# Nanobody swaps against the cell fate regulator YlbF

The target is YlbF (YheA/YmcA/DUF963 family) from Oscillospiraceae.

Target sequence: MNVIELTRQLGKAIQEDERYKKYEAACALNDTDTEIQNEIGKFNQMRQDLSVEMRKPDKDADRLTTLDHDIKELYEKIMAMPKMVEYNEAKADIDALMKSVYYILQQSANGEDPETCPAQAPSGCSGSCSTCGGCG

Starting nanobody, numbered sequentially along the chain: QVQLVESGGGLVQPGGSLRLSCVDSRSIPNPRQRNWYRQAPGKERELVAALGIPFFTEYADSVKGRFTISRDNAKNTVYLQMRDLKPEDTAVYYCNLENPGFPLFDPWGQGTQVTVSS

Computed backbone of the complex, before any changes:
């Protein structure tokens, strides 16, 4: 089996992975949840309102303080909603999977042994390997 | 193969408005961040607006309060509503998608020209 055929099988395995499926499902739930989307819409609008007020030569200090407080409070509310918590967990899992896949492929193209290299880059960018370390 | 098609550019006077559209012809089912970039002659391409997942918006400082990114999922379309246009907004505008985890991008398309002059 050549490199391209193996890569197509890897692509299929990614789409069948439970982390991929969970992430897609969490995104779809958020996209169609009216309450979550309304709260995100409010958040986006308040950030725009803050940006508009900040650019005024005669900006209202009380309004800036209120918007800043309400933006932070609303963000915390949104991030605590159950479907948003599930989304963030699923996103972290798929991000970690894809980072490992790309890291192993990158190290292989750089001449490292894909059978023995770690699945993740090491913390920090120090060591004797190339720029930011080898496999791991 | 063209996967993202930008439209809606044109010539407009300072203070005017335009709405750009970006249609995704690939029917990609997984969610992605949608971005608008622009490139003025002799300058680097810069991010203008982003519609993240799950749909938080971000804007470059130079356009905050003037530009609004939005979506119509039924039409696979992302919009950039530009208001109070200035000569420094003159550029070719591009849209693209970002994947979760790693930013793997398709080649840039042709873009749509926005020209702001009196």
């Amino acid at each position: 089996m050549n490199v391209i055929e193996l890569t197509r099988q890897l692509g299929k395995a990614i789409q069948e992975d439970e982390r991929y499926k969970k992430y897609e499902a969490a995104c779809a739930l958020n996209d169609t949840d009216t309450e979550i989307q309304n709260e995100i819409g409010k958040f986006n609008q308040m950030r725009q309102d803050l940006s508009v007020e900040m650019r005024k030569p005669d900006k209202d200090a009380d309004r800036l303080t209120t918007l800043d407080h309400d933006i932070k409070e609303l963000y915390e509310k949104i991030m605590a909603m159950p479907k948003m918590v599930e989304y963030n967990e699923a996103k972290a899992d798929i991000d970690a999977l894809m980072k490992s896949v790309y890291y192993i492929l990158q190290q292989s193209a750089n001449g490292e042994d894909p059978e023995t290299c770690p699945a993740q880059a090491p913390s920090g960018c120090s060591g004797s390997c190339s720029t930011c370390g080898g496999c791991g | 193969q063209v996967q993202l098609v930008e439209s809606g550019g044109g010539l407009v006077q300072p203070g005017g408005s335009l709405r750009l559209s970006c249609v995704d012809s690939r029917s990609i089912p997984n969610p992605r961040q949608r971005n608008w970039y622009r490139q003025a002659p002799g300058k680097e391409r810069e991010l203008v607006a982003a519609l993240g997942i799950p749909f938080f918006t971000e804007y470059a400082d130079s356009v905050k309060g003037r530009f609004t990114i939005s979506r119509d999922n039924a039409k696979n379309t992302v919009y950039l509503q530009m208001r109070d246009l200035k000569p420094e907004d003159t550029a070719v505008y591009y849209c693209n998608l970002e994947n979760p985890g790693f930013p793997l991008f398709d080649p840039w398309g042709q873009g749509t020209q926005v020209t702001v002059s009196s």

All structures and binding effects here are computed predictions, not experimental measurements.

## CDR2 and the flanking loops

Trial 1 applies Thr57→Ser + Pro100→Thr to the starting binder, our initial working design. Thr57 hydrogen-bonds to target Asn44 through both side chain and backbone, and its backbone also bonds to Arg47. Pro100 only grazes target Tyr23 and Asp95. Verdict: a large predicted loss. No reliable binding pose emerges. Losing threonine's branched shape or proline's rigidity could each unsettle a loop.

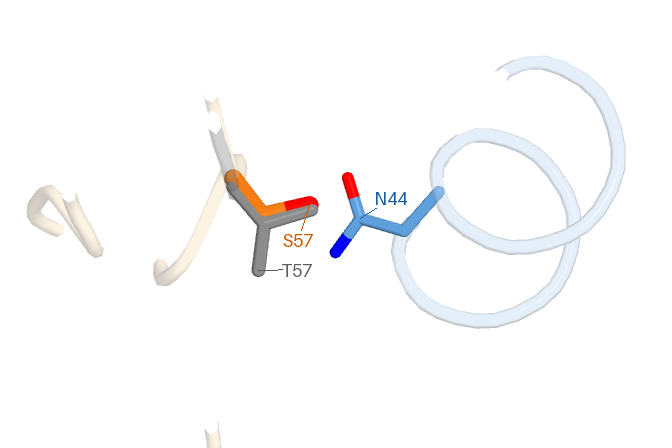
Thr57→Ser beside target Asn44, with the old side chain gray, the new one orange and the target blue. The close-ups each come from a single predicted structure, whose polar contacts are dashed; a bond that most other predictions lack is treated as absent in the text.

Trial 2 is Pro54→Arg + Phe55→Ile. Pro54 nestles among target Asn30, Ile40, Met84 and Tyr87, while Phe55 lies against Asp31 and Gln37 and bonds to Asn44 through its backbone. The variant's predicted grip is far looser than before. Its placement is uncertain, but putting a charge into the mostly nonpolar site around position 54 is a plausible cost.

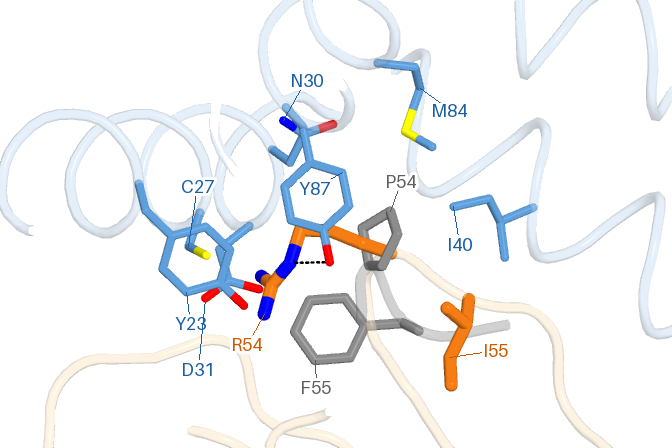
Pro54→Arg + Phe55→Ile among target Asn30, Asp31, Ile40, Met84 and Tyr87.

Trial 3 is Asn30→Asp + Tyr59→Asn. The binder's Asn30, in CDR1, touches target Glu24, and Tyr59 rests on target Gln48. Introducing the pair sharply decreases predicted affinity. There is no dependable pose to inspect, though aspartate could be repelled by Glu24, and asparagine offers Gln48 no ring to lean on.

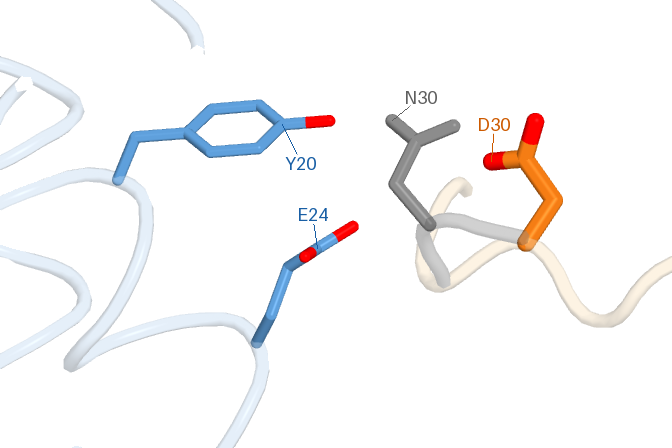
Asn30→Asp near target Tyr20 and Glu24, with the variant overlaid on the earlier pose.

Trial 4 tries Asn30→Val + Phe56→Tyr. Binder Asn30 again starts against target Glu24, while Phe56 sits in a hydrophobic pocket of target Ile40, Phe43, Tyr75, Ile78 and Met79. The verdict is a large predicted loss. The complex cannot be modelled convincingly. Burying tyrosine's hydroxyl without a partner would be expensive, although the valine may also contribute.

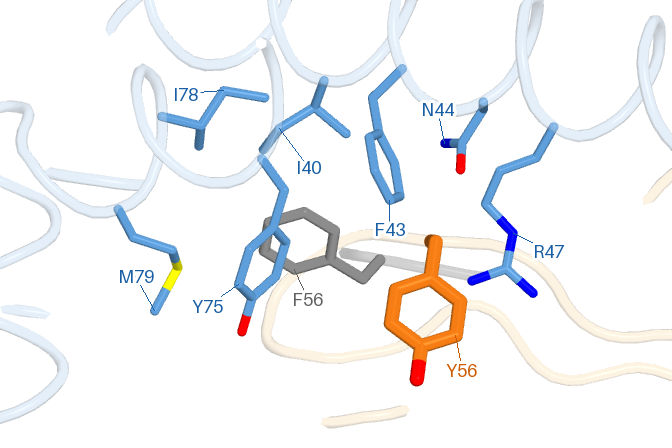
Phe56→Tyr among target Ile40, Phe43, Tyr75, Ile78 and Met79.

Trial 5 is Pro54→Phe + Phe55→Gly, replacing the proline beside target Met84 and Tyr87 and the ring against Asp31 and Gln37. The modelled grip is about as tight as before, so the working design stays. Phe54 contacts target Asn30, Met84 and Tyr87 and adds a backbone bond to Gln37, while binder Ile53 loses its backbone bond to Tyr87. Gly55 keeps the bond to Asn44, which suggests that the backbone does the useful work there.

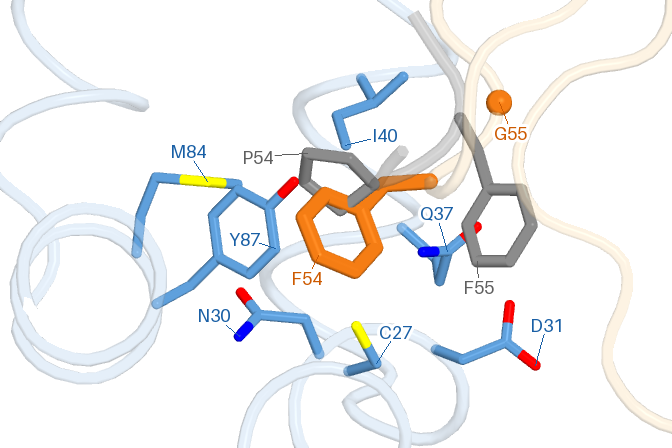
Pro54→Phe + Phe55→Gly near target Asn30, Asp31, Gln37, Met84 and Tyr87.

Trial 6 is Ile53→Arg + Pro54→Ile. Ile53 touches target Cys27 and Tyr87, with a backbone bond to the latter, and Pro54 occupies the neighbouring site by Met84. Introducing these swaps increases predicted affinity, and the variant becomes the working design.

Arg53 stays against Cys27 and forms a salt bridge with target Asp31, which binder Arg71 gives up. Ile54 contacts target Asn30, Met84 and Tyr87, and binder Phe56 trades Tyr75 for Met84. The pair probably suits a surface where acidic residues border a greasy patch, though neither swap can be credited alone.

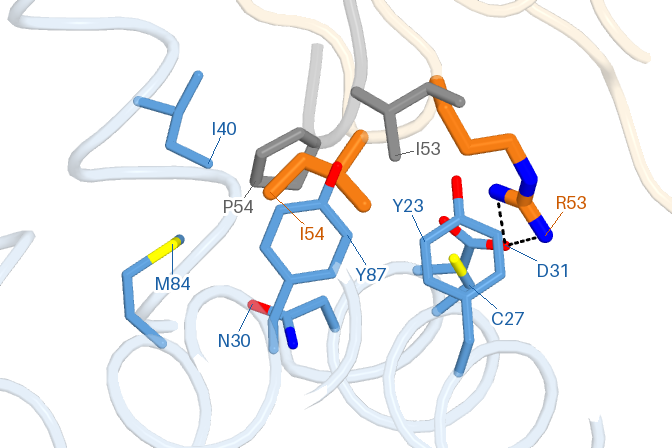
Ile53→Arg + Pro54→Ile near target Cys27, Asn30, Asp31, Met84 and Tyr87.

## CDR3, CDR1 and the pocket around target Phe43

Trial 7 is Pro31→Lys + Gly101→Leu. In the working design, Pro31 has no steady target contact and Gly101 merely brushes target Asp95. Verdict: a predicted gain, and both swaps carry forward.

Lys31 forms a salt bridge with target Glu24. Leu101 settles against target Tyr20, Tyr23, Lys91 and Ile94, while binder Phe56 slips off Met84. Two nearly idle positions now have partners, so the gain could come from charge pairing, from covering nonpolar surface, or from both.

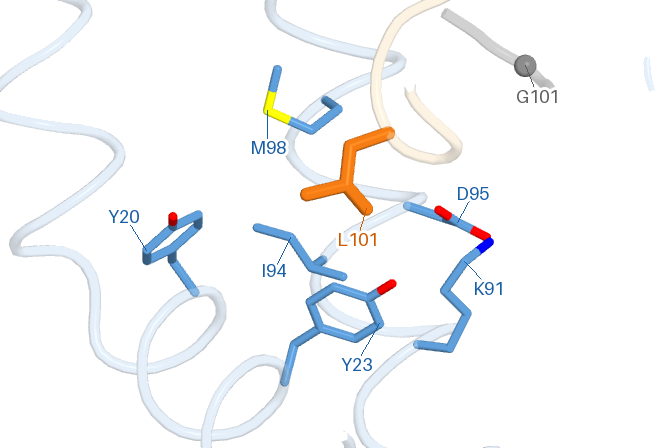
Gly101→Leu among target Tyr20, Tyr23, Lys91 and Ile94, with the old binder overlaid on the new pose.

Trial 8 is Phe56→Tyr + Phe102→Trp. Phe56 is held by target Ile40, Phe43 and Met79, and binder Phe102 lies on target Met98 and Tyr102. The predicted grip is much looser, with no trustworthy pose. Tryptophan may be too bulky, but Tyr56 has now accompanied a large drop with two different partners, hinting that the pocket dislikes its hydroxyl.

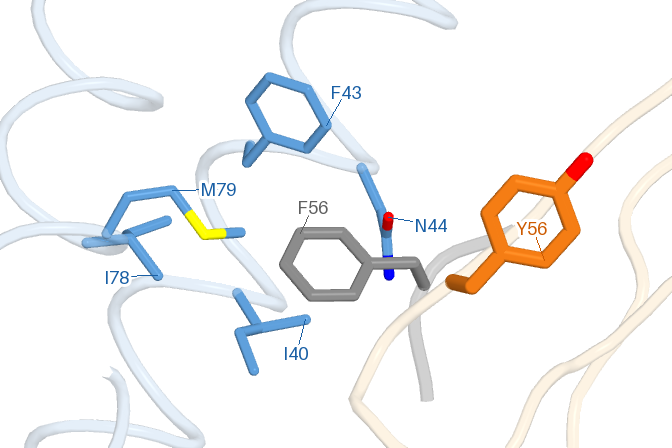
Phe56→Tyr near target Ile40, Phe43 and Met79, with the variant overlaid on the earlier pose.

Trial 9 is Phe55→Trp + Phe56→Leu. Phe55 touches target Gln37 and bonds to Asn44 through its backbone, and Phe56 fills the same pocket. Introducing the pair greatly decreases predicted affinity. Trp55 keeps the backbone bond and adds a hydrogen bond to target Asp31. Leu56 touches Ile40 and Phe43 but misses Met79, and binder Pro103 leaves target Tyr102. An underfilled pocket is a likely cost, so being hydrophobic may not be enough at position 56.

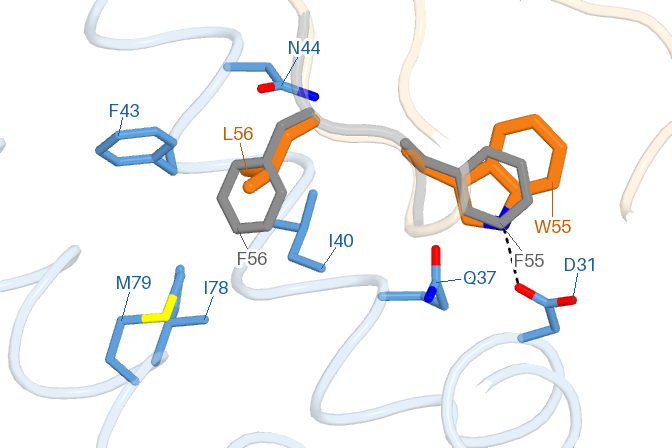
Phe55→Trp + Phe56→Leu near target Asp31, Gln37, Ile40, Phe43 and Met79.

Trial 10 is Phe56→Ser + Leu101→Glu, replacing the ring beside target Phe43 and the leucine against target Tyr20, Tyr23, Lys91 and Ile94. The verdict is a large predicted loss. No credible pose remains. Serine would leave the pocket largely empty, and glutamate would put a charge on a mostly nonpolar patch near target Asp95. Either could be enough.

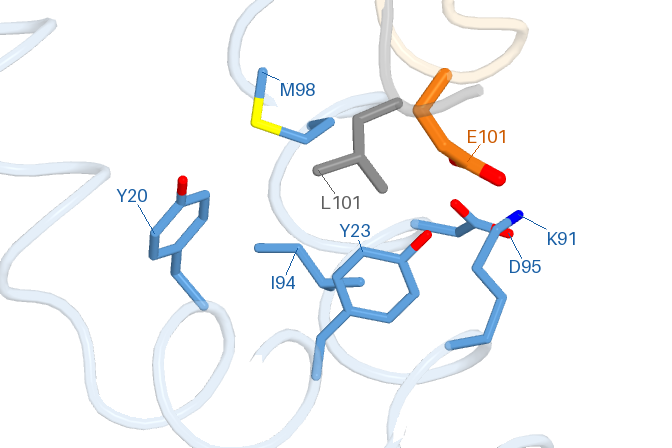
Leu101→Glu near target Tyr20, Tyr23, Ile94 and Asp95, with the variant overlaid on the earlier pose.

## CDR1 and the CDR2 strand along target Asn44

Trial 11 is Asn30→Ser + Phe55→Gly. Binder Asn30 now only skims target Asp31, while Phe55 leans on Gln37 and makes its backbone bond to Asn44. The variant's predicted grip is tighter than before, and it becomes the working design.

Ser30 remains peripheral, and Gly55 preserves the Asn44 bond. Around them, binder Arg53 switches its salt bridge from target Asp31 to Glu24, Ile54 gains contact with target Cys27 and Asn30, and Leu101 leaves target Lys91. Glycine may let the loop seat more comfortably. It was neutral alongside Phe54, however, so any benefit may depend on its neighbours or belong to the serine.

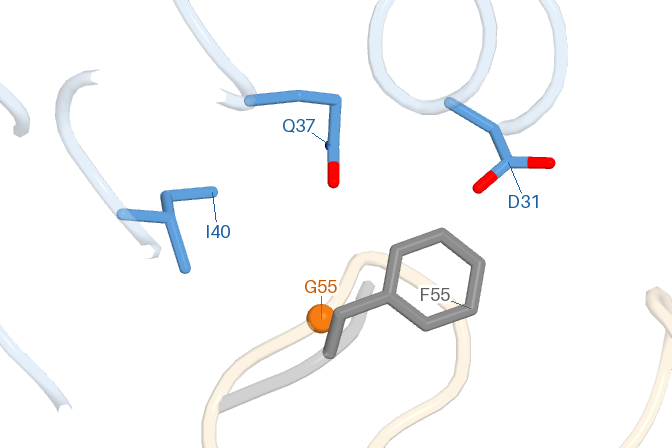
Phe55→Gly near target Asp31, Gln37 and Ile40.

Trial 12 is Arg34→Lys + Glu58→Asp. Arg34 has no regular partner on the target, and Glu58 forms a salt bridge with target Arg47. Introducing both leaves predicted affinity essentially unchanged, so neither is kept. Lys34 also stays clear of the target, and Asp58 retains the bridge. The shorter acid apparently suffices, perhaps because arginine is long and flexible.

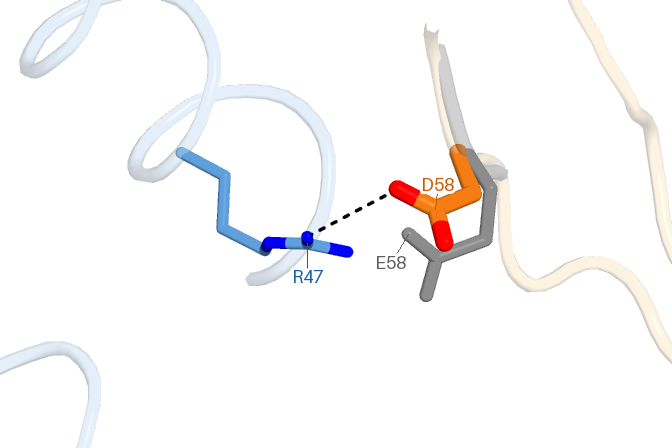
Glu58→Asp beside target Arg47.

Trial 13 is Arg53→Lys + Ile54→Ala. Arg53 pairs with target Glu24 and touches Cys27, while Ile54 contacts target Cys27, Asn30, Met84 and Tyr87. Verdict: a predicted loss. Lys53 reproduces arginine's contacts, but Ala54 keeps only Tyr87 and a backbone bond to Gln37. Binder Phe56 also shifts from Met84 to Tyr75. The missing nonpolar bulk at position 54 is the likelier cause.

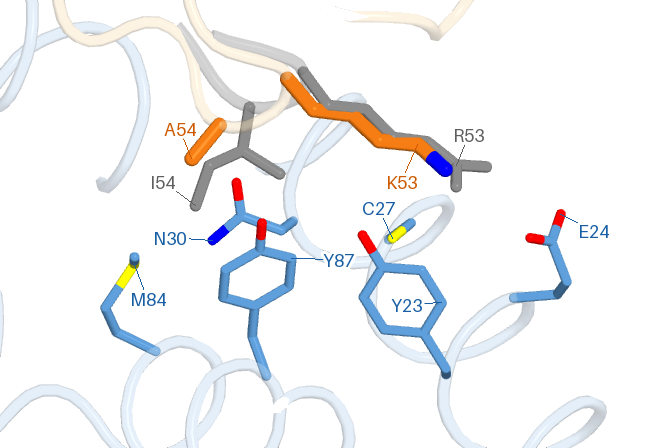
Arg53→Lys + Ile54→Ala near target Glu24, Cys27, Asn30, Met84 and Tyr87.

Trial 14 is Ile28→Thr + Glu58→Asp. Ile28 makes no lasting target contact, and Glu58 pairs with target Arg47. The modelled grip is no tighter or looser to speak of, and the working design stands. Thr28 finds no partner, and Asp58 again holds the bridge. Binder Arg71 loses a salt bridge to target Asp31 and binder Lys64 approaches the like-charged Arg47, apparently at little net cost.

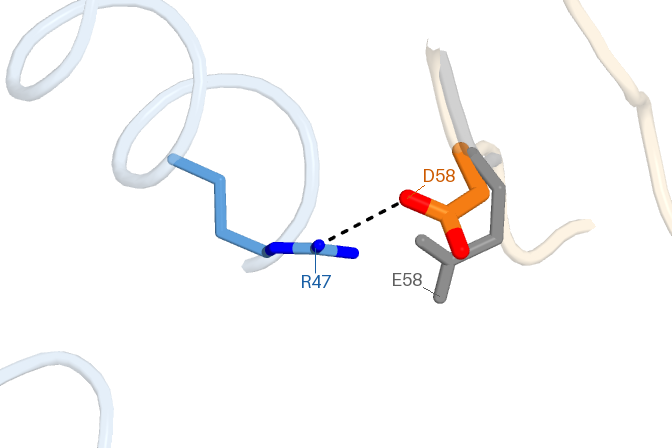
Glu58→Asp next to target Arg47.

Trial 15 is Arg32→Tyr + Arg34→Lys, at two CDR1 positions without steady target contacts. Introducing them leaves predicted affinity about the same, and they are not adopted. Neither new side chain engages the target, which probably explains the indifference. Elsewhere, binder Ile54, Phe56 and Arg71 lose target Cys27, Met84 and Asp31 respectively, so those particular contacts look dispensable.

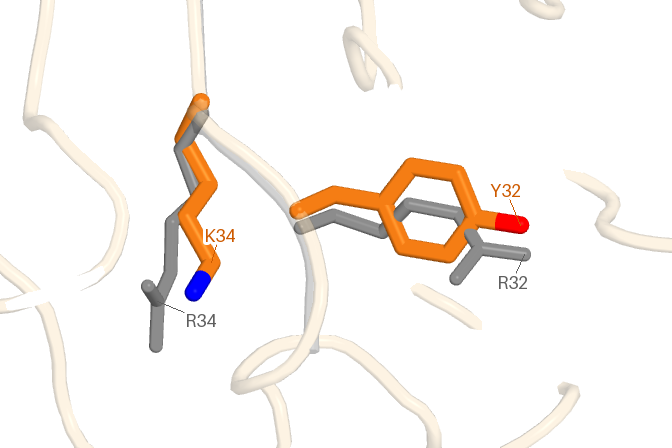
Arg32→Tyr + Arg34→Lys, with no target residue close enough to draw.

Trial 16 is Thr57→Ile + Tyr59→His. Thr57 bonds to target Asn44 and Arg47, and Tyr59 lies on Gln48. The predicted verdict is neutral, so the working design holds. Ile57 loses the side-chain hydrogen bond but keeps the backbone bonds and still rests against Asn44. His59 hardly reaches Gln48, and binder Gly65 and Phe67 lose their backbone bonds to it. Threonine's hydroxyl therefore seems optional. Set beside the serine in trial 1, this hints that branching matters more, though Pro100→Thr could explain that earlier drop.

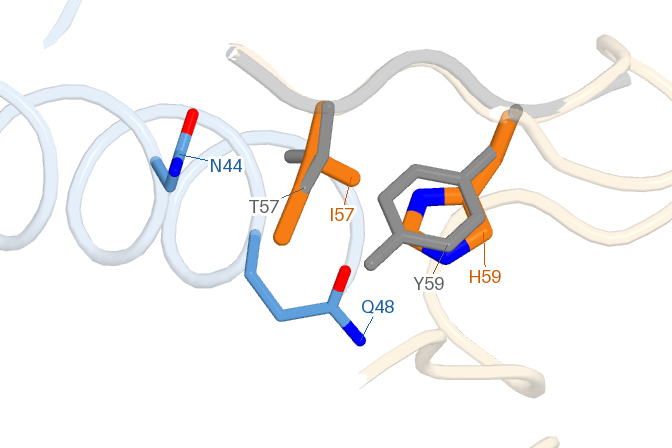
Thr57→Ile + Tyr59→His beside target Asn44 and Gln48.

## The CDR2 tip against target Met84 and Phe43

Trial 17 is Arg53→Lys + Phe56→Leu. Arg53 engages target Glu24 and Cys27, and Phe56 contacts target Ile40, Phe43, Met79 and Met84. The variant's predicted grip is far looser. Lys53 keeps both partners and adds target Tyr23, whereas Leu56 loses both methionines, and binder Ile54 comes off Cys27. As in trial 9, leucine probably fails to fill the space that the ring occupies.

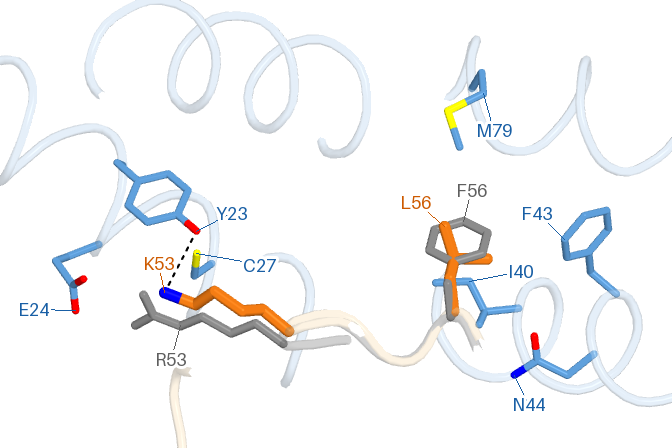
Arg53→Lys + Phe56→Leu near target Glu24, Cys27, Ile40, Phe43 and Met79.

Trial 18 is Ile54→Arg + Gly55→Ser. Ile54 covers target Cys27, Asn30, Met84 and Tyr87, and Gly55 supplies the backbone bond to Asn44. Introducing the pair decreases predicted affinity. Arg54 keeps Met84 and Tyr87 and hydrogen-bonds to target Asn88, but gives up Cys27, Asn30 and a backbone bond to Gln37. Ser55 keeps the Asn44 bond and adds one to Gln37. The new polar contacts seem not to repay the lost packing, and serine may also restrict the turn.

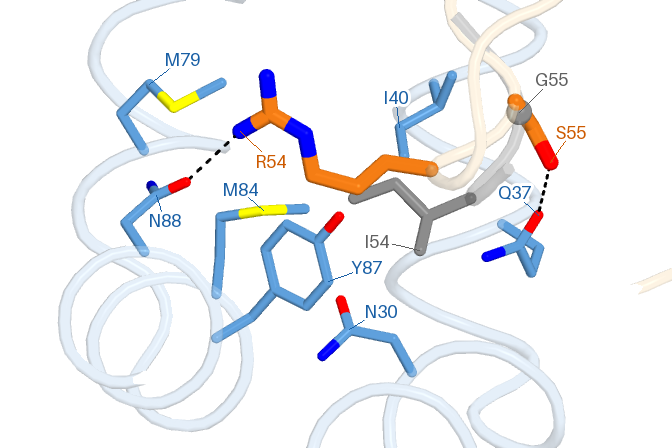
Ile54→Arg + Gly55→Ser near target Asn30, Gln37, Met84, Tyr87 and Asn88.

## The whole interface

The best design overall is the working design from trial 11, carrying Asn30→Ser + Pro31→Lys + Ile53→Arg + Pro54→Ile + Phe55→Gly + Gly101→Leu. It is predicted to bind far better than the start, with a confidently modelled interface.

Final sequence: QVQLVESGGGLVQPGGSLRLSCVDSRSIPSKRQRNWYRQAPGKERELVAALGRIGFTEYADSVKGRFTISRDNAKNTVYLQMRDLKPEDTAVYYCNLENPLFPLFDPWGQGTQVTVSS

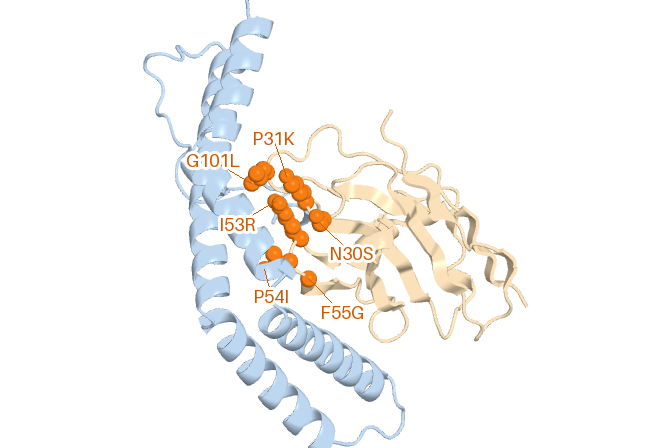
The final complex, with the target pale blue, the binder pale orange and the side chains that differ from the start as orange spheres.

So what does YlbF want? Every trial changes two residues, so each preference is an inference. The predictions most consistently favor Phe at binder position 56, in the pocket of target Ile40, Phe43 and Met79. Every variant with Tyr, Leu or Ser there fares far worse. They also favor a sizeable hydrophobic residue such as Ile at 54, against target Met84 and Tyr87, and Leu at 101, against target Tyr20, Tyr23 and Ile94.

Around these anchors, the predictions favor positive side chains at binder positions 31 and 53, facing target Glu24. Either acid serves at 58, facing target Arg47. Gly at 55 and Thr or Ile at 57 preserve the backbone bonds to target Asn44, while binder positions 28, 32 and 34 tolerate the swaps tried.

The predictions argue against a charge at binder position 54 or 101, shrinking 54 to Ala, an acid at 30 near target Glu24 and, above all, giving up Phe56.